# Changes to an antibody Fv against Streptococcus replication initiator A

The target was the replication initiator A N-terminal domain-containing protein from Streptococcus.

Target sequence: MDYDNENYLIPKILLQDDFYSSLSAKDILVYAVLKDRQIEALEKGWIDTDGSIYLNFKLIELAKMFSCSRTTMIDVMQRLEEVNLIERERVDVFYGYSLPYKTYINEV

Starting Fv, with heavy (HC) and light (LC) chains each numbered sequentially: VH: QVQLVQSGAEVKKPGASVKVSCKAFGYIDLNKAIHWVRQAPGQGLEWVGWIVLIFDYTNYAQKFQGRVTMTRDTSISTAYMELSRLRSDDTAVYYCARRAKHGRIVDIWGQGTMVTVSS VL: DIQMTQSPSSVSASVGDRVTIACRASESIRTDLNWYQQRPGKAPQLLIYAISKLFSGVPSRFSGSGSGTDFTLTINSLQPEDFATYYCQQTQKPPHTFGGGTKLEIK

Folding the sequences together gives this model.
């Protein structure tokens, strides 16, 4: 407990409420990591004009952190979105390139 | 559900400061702003600014820049708005509100705090 | 700052009437336009966001339209509870300015 800033915090409701019963342990851990990254978002100025913090990251980098495929991480993100723990906004496509998503993290 | 409860009415003299609190009950997204909006008696709504509760990241309307300070205490889920060098035309009801256009669309307002500035 | 001009400033109407309220932005705000209802002595409440999307629980007699700089709130078949003050707000960029309001009164 001396290293509070060295821990990821997991809301107990994710394990207790049937609404979240579709989430795997990996899904819950990914959510906790994303919540923690919001501190970095302020340093990077990732805040929209309505005062909502968003994350900007490459999905492959997140997959590497969890030692899983990009396809597996796509599925994780979809499950988190289905229960409204995250929301993603697609940045406009430019000349056939997709820009990174803005990922918003919602509280339980 | 989520509620925003504001501190009670204040009566102040010109030149003083006022600090209004806005406490959140229930789960709120700390990564989204609390907005402050005021309304003078018989007048329309005027946006004052916003603060993100997870950090002291703020945006103020230019009209209030230099006189307003928004802060928070995350340990008690409370946002504050302090307005200094009060004038009689600062007399208004001050509202806090939680709104976001990304994430779940929400519209939650505090009950309002009447601040009266009179000599 | 983006100026929001709202008209008329007041309207007198009867239950069952159709009312139209206009809002004009001083520059394009794309789709970042909200409408609020405020009853006397109460905080404002969101009616419509993103020009035309009804907020949860708002009756379908409310509708919004417009684009760019010119926007309209329409209330079809007024009900007694609709007599209130209405505000538009742009959220394209800070300050998130409001229109001056339209007071809807019973005739």
């Amino acid at each position: 407990m001396d290293y509070d800033n060295e821990n990821y915090l997991i809301p107990k409701i994710l394990l207790q409420d049937d609404f979240y019963s579709s989430l795997s342990a990996k899904d819950i851990l990914v959510y906790a990591v994303l919540k923690d990254r919001q501190i970095e978002a302020l340093e990077k100025g990732w805040i929209d004009t309505d005062g909502s913090i968003y994350l900007n990251f490459k999905l492959i980098e997140l997959a590497k952190m969890f030692s899983c495929s990009r396809t597996t991480m796509i599925d994780v993100m979809q499950r988190l979105e289905e229960v409204n723990l995250i929301e993603r906004e697609r940045v406009d496509v430019f000349y056939g390139y997709s820009l990174p998503y803005k990922t918003y993290i919602n509280e339980v | 559900q989520v509620q925003l409860v504001q501190s009670g009415a204040e009566v102040k003299k010109p030149g003083a400061s006022v600090k209004v609190s806005c406490k959140a009950f229930g789960y709120i997204d700390l990564n989204k702003a609390i907005h402050w909006v005021r309304q003078a008696p018989g007048q329309g709504l005027e946006w004052v600014g916003w603060i993100v509760l997870i950090f002291d990241y703020t945006n103020y309307a230019q009209k209030f820049q230099g006189r307003v300070t928004m802060t928070r205490d995350t340990s008690i889920s409370t946002a504050y708005m302090e307005l200094s060098r009060l004038r009689s035309d600062d007399t208004a009801v001050y509202y806090c509100a939680r709104r976001a256009k990304h994430g779940r669309i929400v519209d939650i307002w505090g009950q309002g705090t009447m601040v009266t500035v009179s000599s | 700052d983006i100026q929001m001009t709202q008209s008329p400033s007041s309207v007198s109407a009867s239950v069952g009437d159709r009312v139209t309220i206009a809002c004009r932005a001083s520059e394009s705000i794309r789709t970042d336009l909200n409408w609020y209802q405020q009853r006397p002595g109460k905080a404002p409440q969101l009616l419509i966001y993103a020009i035309s999307k009804l907020f949860s629980g708002v009756p379908s007699r409310f509708s919004g339209s417009g684009s760019g700089t010119d926007f309209t709130l329409t209330i079809n078949s007024l009900q007694p509870e609709d007599f209130a003050t209405y505000y538009c707000q742009q959220t394209q960029k800070p300050p998130h300015t409001f229109g001056g309001g339209t007071k809807l009164e019973i005739k």

Every structure and outcome described here came from computation, and none was measured experimentally.

## Round 1: HC H102N

HC H102N, in CDR-H3, was predicted to be neutral. It exchanged an imidazole ring for a smaller polar amide. Neither the starting design nor the variant could be placed reliably on the target, so there were no contacts to compare. The starting design remained the running best.

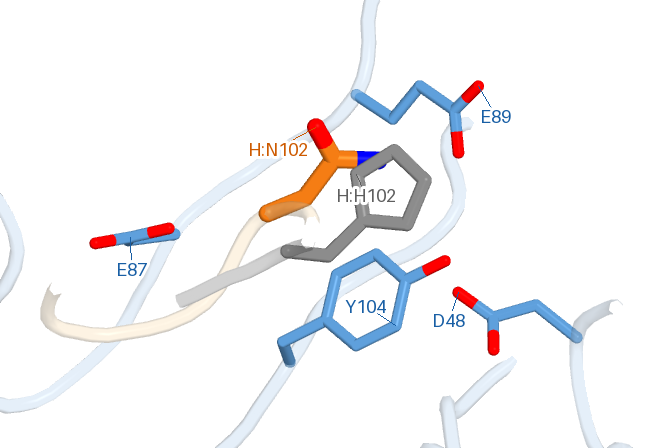
HC H102N, with the old side chain in gray, the new one in orange, and target D48, E87, E89 and Y104 in blue. Throughout, dashed lines are the polar contacts of just the one model drawn; the discussion ignores those that don't recur across predictions.

## Round 2: HC K101F

The neighboring CDR-H3 change, HC K101F, was predicted to be strongly beneficial and became the running best. The Fv now took up a defined position, with the backbone of HC F101 hydrogen-bonded to target D50.

Lysine has the same backbone, so this bond alone did not explain the gain. Replacing a flexible, charged side chain with an aromatic ring may have favored a loop shape that fitted the target.

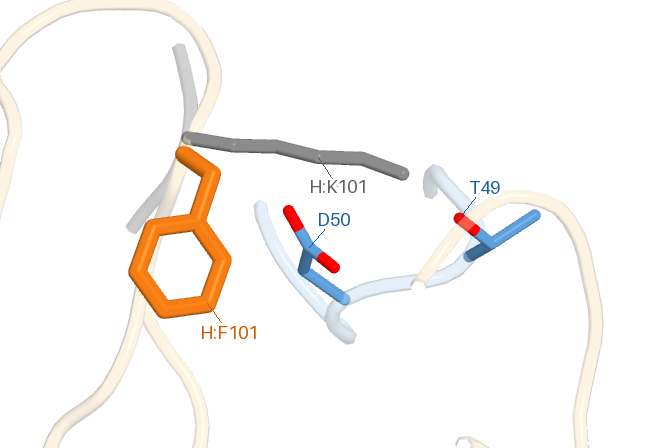
HC K101F with target T49 and D50.

## Round 3: LC H96W

In CDR-L3, LC H96W was predicted to be deleterious and was dropped. Both histidine and tryptophan hydrogen-bonded to the backbone of target T49, and tryptophan also packed against that residue. Elsewhere, HC N31 gained contact with target Q38, while the backbones of HC A33 and HC G103 gained hydrogen bonds to target G51 and E89, respectively. These additions did not account for the setback, although the larger ring may have been hard to accommodate.

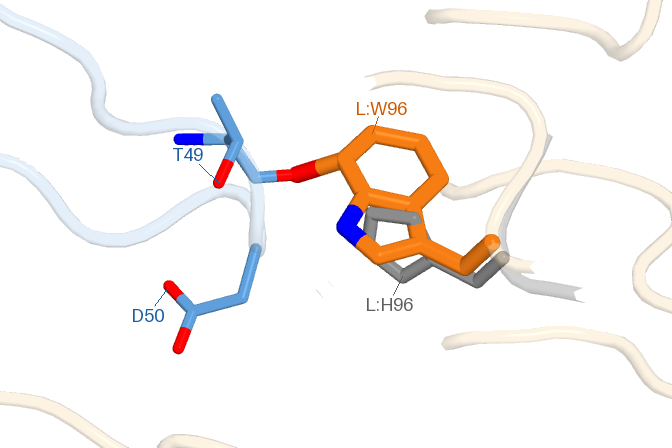
LC H96W with target T49 and D50.

## Round 4: HC R104K

The prediction for HC R104K, in CDR-H3, was neutral. Arginine had rested against target N106, whereas lysine made a backbone hydrogen bond to target E87. The change preserved a long, positively charged side chain and apparently traded contacts of similar value. The running best kept arginine.

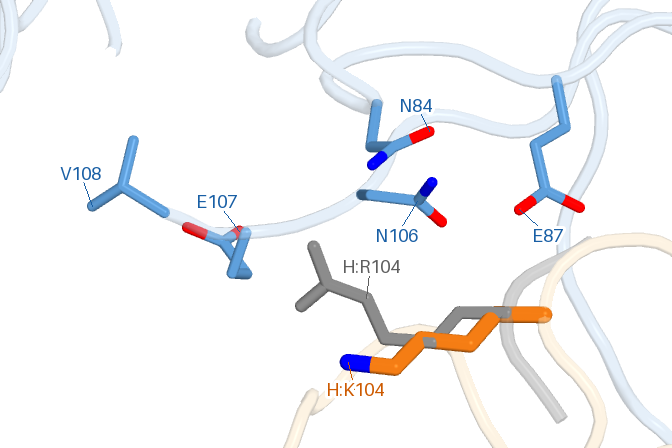
HC R104K among target N84, E87, N106, E107 and V108.

## Round 5: HC F55A

Shortening a CDR-H2 side chain with HC F55A was predicted to be deleterious. Phenylalanine had covered target I39, A41 and L42 on a helix, along with target I53 in a loop. Alanine only grazed target L42.

A new backbone hydrogen bond between HC A33 and target G51, and packing between HC W50 and target I47, did not compensate. The hydrophobic patch seemed to need a large nonpolar partner, and phenylalanine stayed.

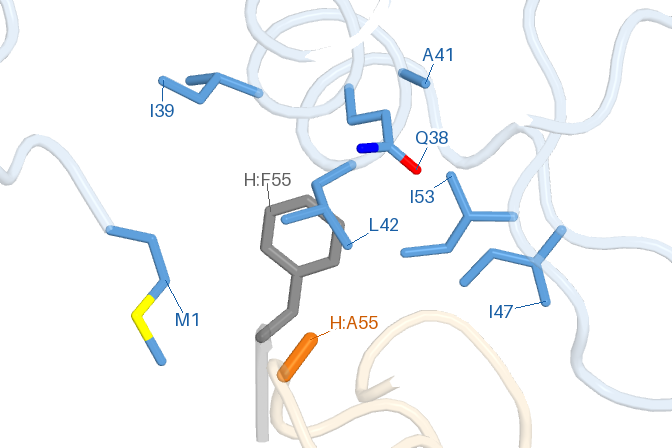
HC F55A with target residues including I39, A41, L42 and I53.

## Round 6: LC R30S

LC R30S, in CDR-L1, was predicted to be neutral and was not carried forward. Arginine had formed a salt bridge with target D92, while serine made no lasting contact. The bridge evidently contributed little, as is common for charge pairs that must compete with water.

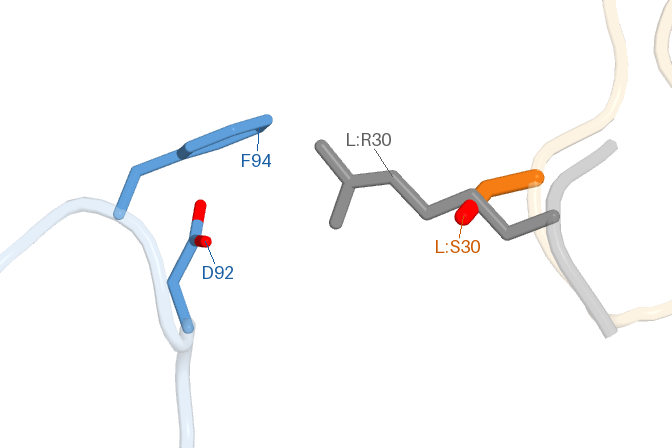
LC R30S with target D92 and F94.

## Round 7: HC V52K

A strongly deleterious effect was predicted for HC V52K in CDR-H2. Valine had nestled against target G51 and I53, and with lysine the Fv no longer had a reliable position on the target. A long, charged side chain probably could neither fit this site nor stay hydrated there. The running best retained valine.

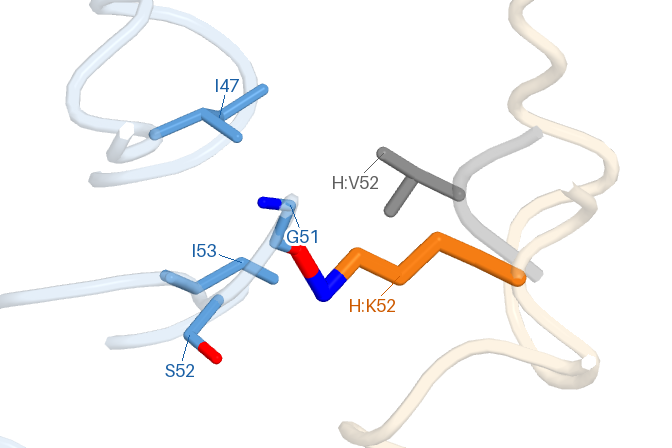
HC V52K with target I47, G51, S52 and I53.

## Round 8: HC W50T

HC W50T, also in CDR-H2, was predicted to be strongly deleterious and was discarded. Tryptophan had hydrogen-bonded to the backbone of target T49 and lain against target D50 and G51. With threonine, the arrangement of the complex became uncertain. An indole offers both a broad surface and a hydrogen-bond donor, and threonine was probably too short to supply either here.

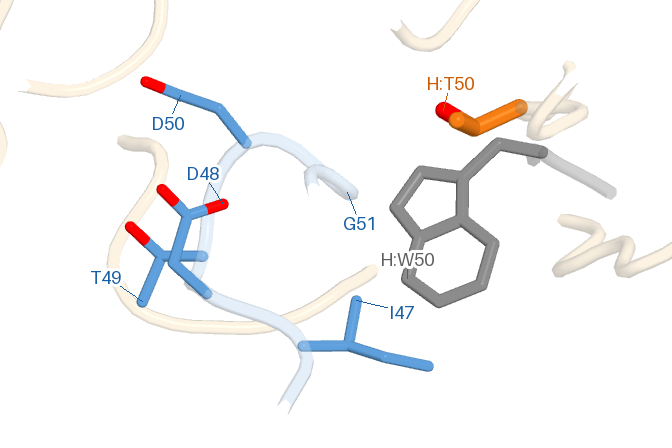
HC W50T beside the target loop from I47 to G51.

## Round 9: HC Y57R

Introducing a charge into CDR-H2 with HC Y57R was predicted to be neutral. Tyrosine had touched target L42 and I47, but arginine kept only the latter contact. HC W50 gained packing with target I47, and HC F55 lost contact with target A41. Arginine's hydrocarbon stem may have partly stood in for the ring. Tyrosine remained in the running best.

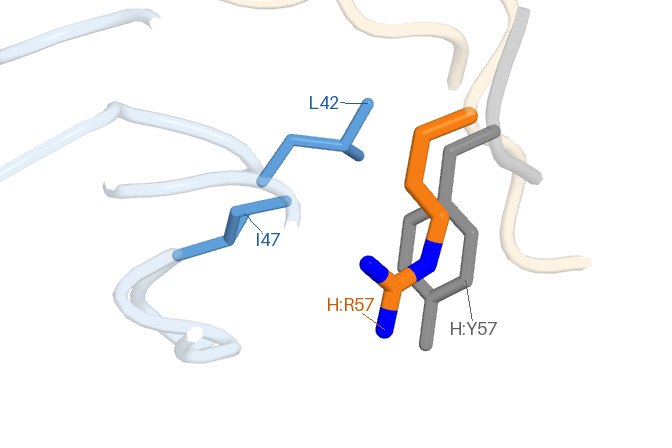
HC Y57R with target L42 and I47.

## Round 10: HC A33G

HC A33G, in CDR-H1, was predicted to be deleterious, so alanine was kept. Alanine had packed against target G51. Glycine instead formed a backbone-to-backbone hydrogen bond with that residue, and HC V52 gained contact with target I47. Losing the methyl group and loosening the backbone may have cost more than these contacts returned.

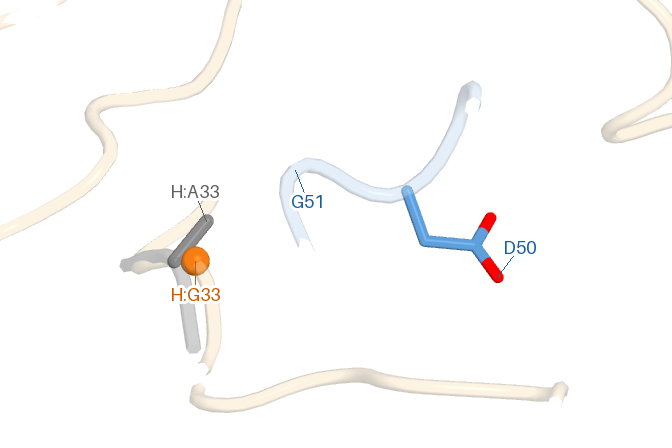
HC A33G with target D50 and G51.

## Round 11: HC Y57F

Removing a hydroxyl with HC Y57F was predicted to be neutral and left the running best unchanged. Phenylalanine met target L42 and I47 just as tyrosine had. Together with round 9, this suggested that the hydroxyl was dispensable and that different large side chains could serve beside target I47.

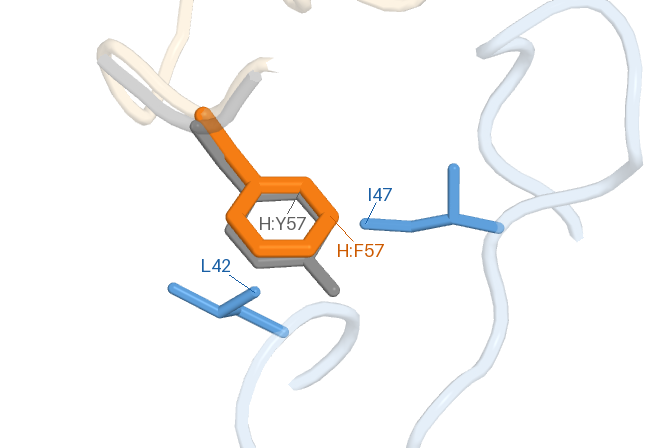
HC Y57F with target L42 and I47.

## Round 12: LC P94N

LC P94N, in CDR-L3, was predicted to be beneficial and joined HC K101F in the running best. Proline had only brushed target T49, and asparagine had no persistent target contact. On the other chain, the backbone of HC G103 gained a hydrogen bond to target E89.

The benefit was probably indirect, perhaps because removing proline's constraint let neighboring loops settle. The new bond was not a full explanation, since it had also appeared with the deleterious change in round 3.

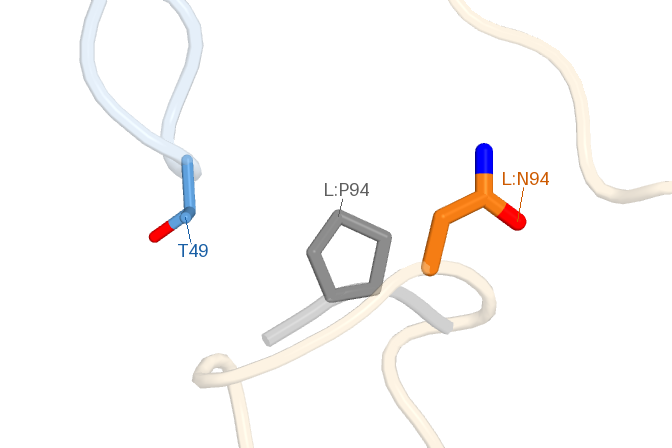
LC P94N with target T49.

## Round 13: HC K32L

The CDR-H1 change HC K32L was predicted to be deleterious and was set aside. Lysine had made only glancing contact with target G51 and S52, whereas leucine packed against S52. HC L30 and HC I54 also reached target M1 and Y3, respectively, but HC R104 lost its hydrogen bond to the backbone of target E107. The added nonpolar contact may have come at the expense of polar pairing elsewhere.

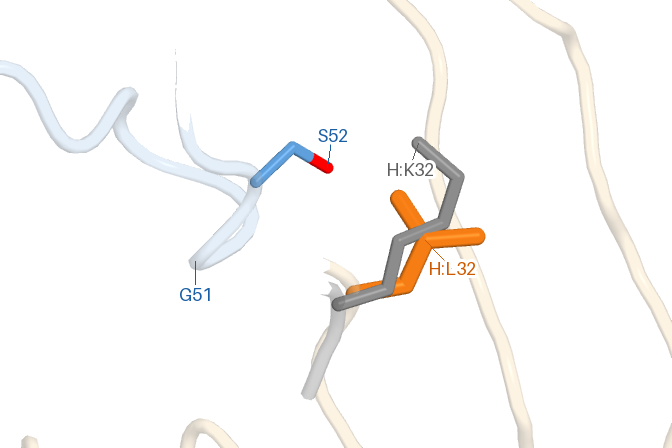
HC K32L with target G51 and S52.

## Round 14: LC R30S

Repeated with LC P94N in place, LC R30S was again predicted to be neutral. This time neither arginine nor serine held a steady contact with the target, supporting the inference that the earlier salt bridge was dispensable. Arginine was retained.

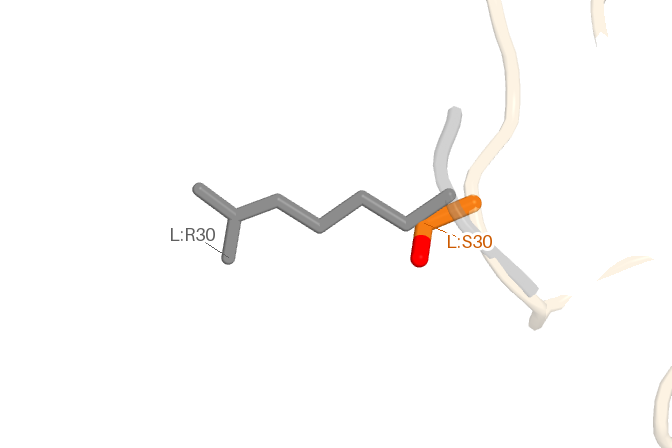
LC R30S, with no target residue near enough to be drawn.

## Round 15: HC A100S

For HC A100S, in CDR-H3, the predicted effect was deleterious. Alanine had lightly touched target D50 and S52, and serine formed a hydrogen bond to S52. A hydroxyl entering an interface gives up bonds to water, and the new bond may not have repaid that cost. The running best kept alanine.

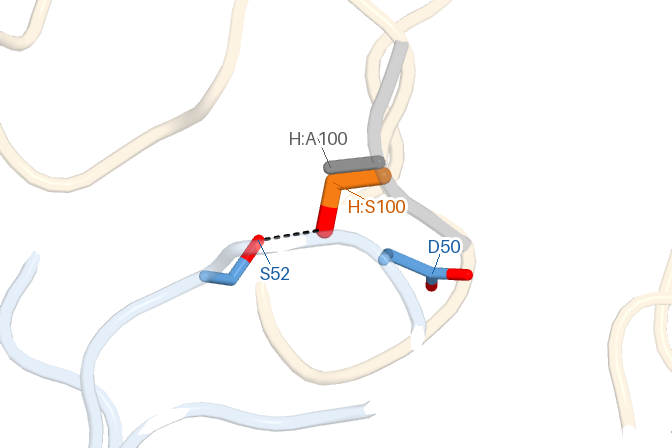
HC A100S with target D50 and S52.

## Round 16: LC H96W

On the running best carrying LC P94N, LC H96W was predicted to be strongly deleterious and was rejected. Histidine's hydrogen bond to the backbone of target T49 gave way to tryptophan packing against target T49 and D50.

Contacts also shifted across the heavy chain. HC Y27, I54 and H102 gained packing with target V108, Y3 and D48, respectively, while HC V52, F55 and F101 lost theirs with target I53, A41 and D50. The bulky ring probably displaced the Fv. The hydrogen bond had survived in round 3, which may explain the smaller penalty there.

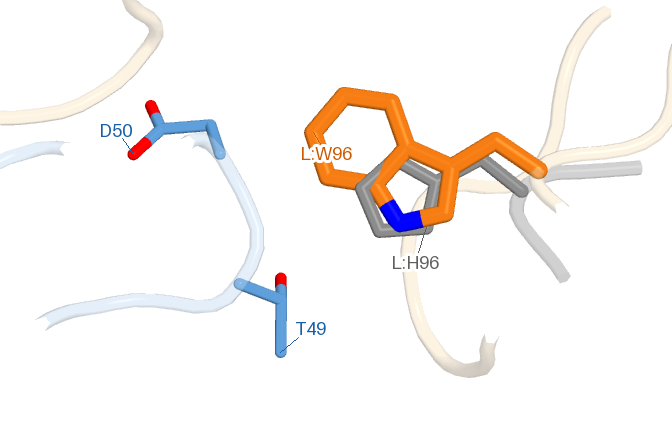
LC H96W beside target T49 and D50.

## The final design

The overall best was HC K101F + LC P94N. Relative to the start, the pair was predicted to be strongly beneficial, although confidence in the modelled interface was only moderate.

Final sequence: VH: QVQLVQSGAEVKKPGASVKVSCKAFGYIDLNKAIHWVRQAPGQGLEWVGWIVLIFDYTNYAQKFQGRVTMTRDTSISTAYMELSRLRSDDTAVYYCARRAFHGRIVDIWGQGTMVTVSS VL: DIQMTQSPSSVSASVGDRVTIACRASESIRTDLNWYQQRPGKAPQLLIYAISKLFSGVPSRFSGSGSGTDFTLTINSLQPEDFATYYCQQTQKNPHTFGGGTKLEIK

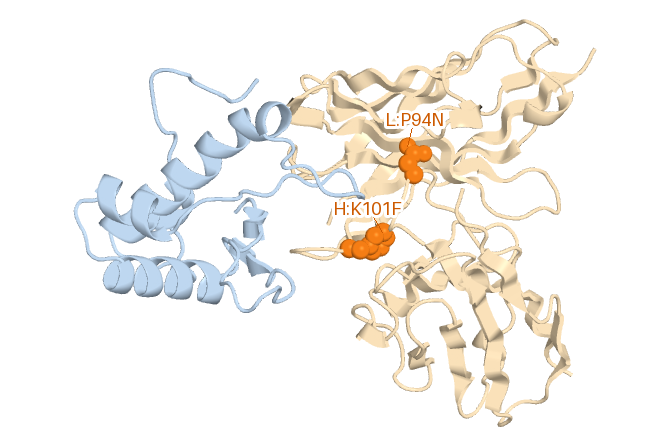
The final complex, with the target in pale blue, the Fv in pale orange and the side chains of HC K101F + LC P94N as orange spheres.

## What this target wanted from a binder

The predictions favored a close fit around the target loop from I47 to I53. That meant a broad aromatic hydrogen-bond donor at HC 50, a compact nonpolar side chain at HC 52, alanine at HC 33 and HC 100, and histidine at LC 96 bonding to the backbone of target T49. The adjoining helical patch at target I39, A41 and L42 favored a large hydrophobic ring at HC 55. Phenylalanine at HC 101 and asparagine at LC 94 were preferred, possibly through effects on loop shape.

Polar contacts extended the final model: HC Y27, N31, H35 and H102 hydrogen-bonded to target E107, Q38, D50 and E89, respectively, though none was varied in this pose. HC 57, HC 104 and LC 30 tolerated the changes tried.

The predictions disfavored lysine at HC 52, smaller side chains at HC 33, 50 or 55, extra bulk at LC 96, leucine at HC 32 and a hydroxyl at HC 100. Several of those changes added contacts and still fared worse, so preserving the fit around the target loop appeared to matter more than gaining another hydrogen bond or patch of packing.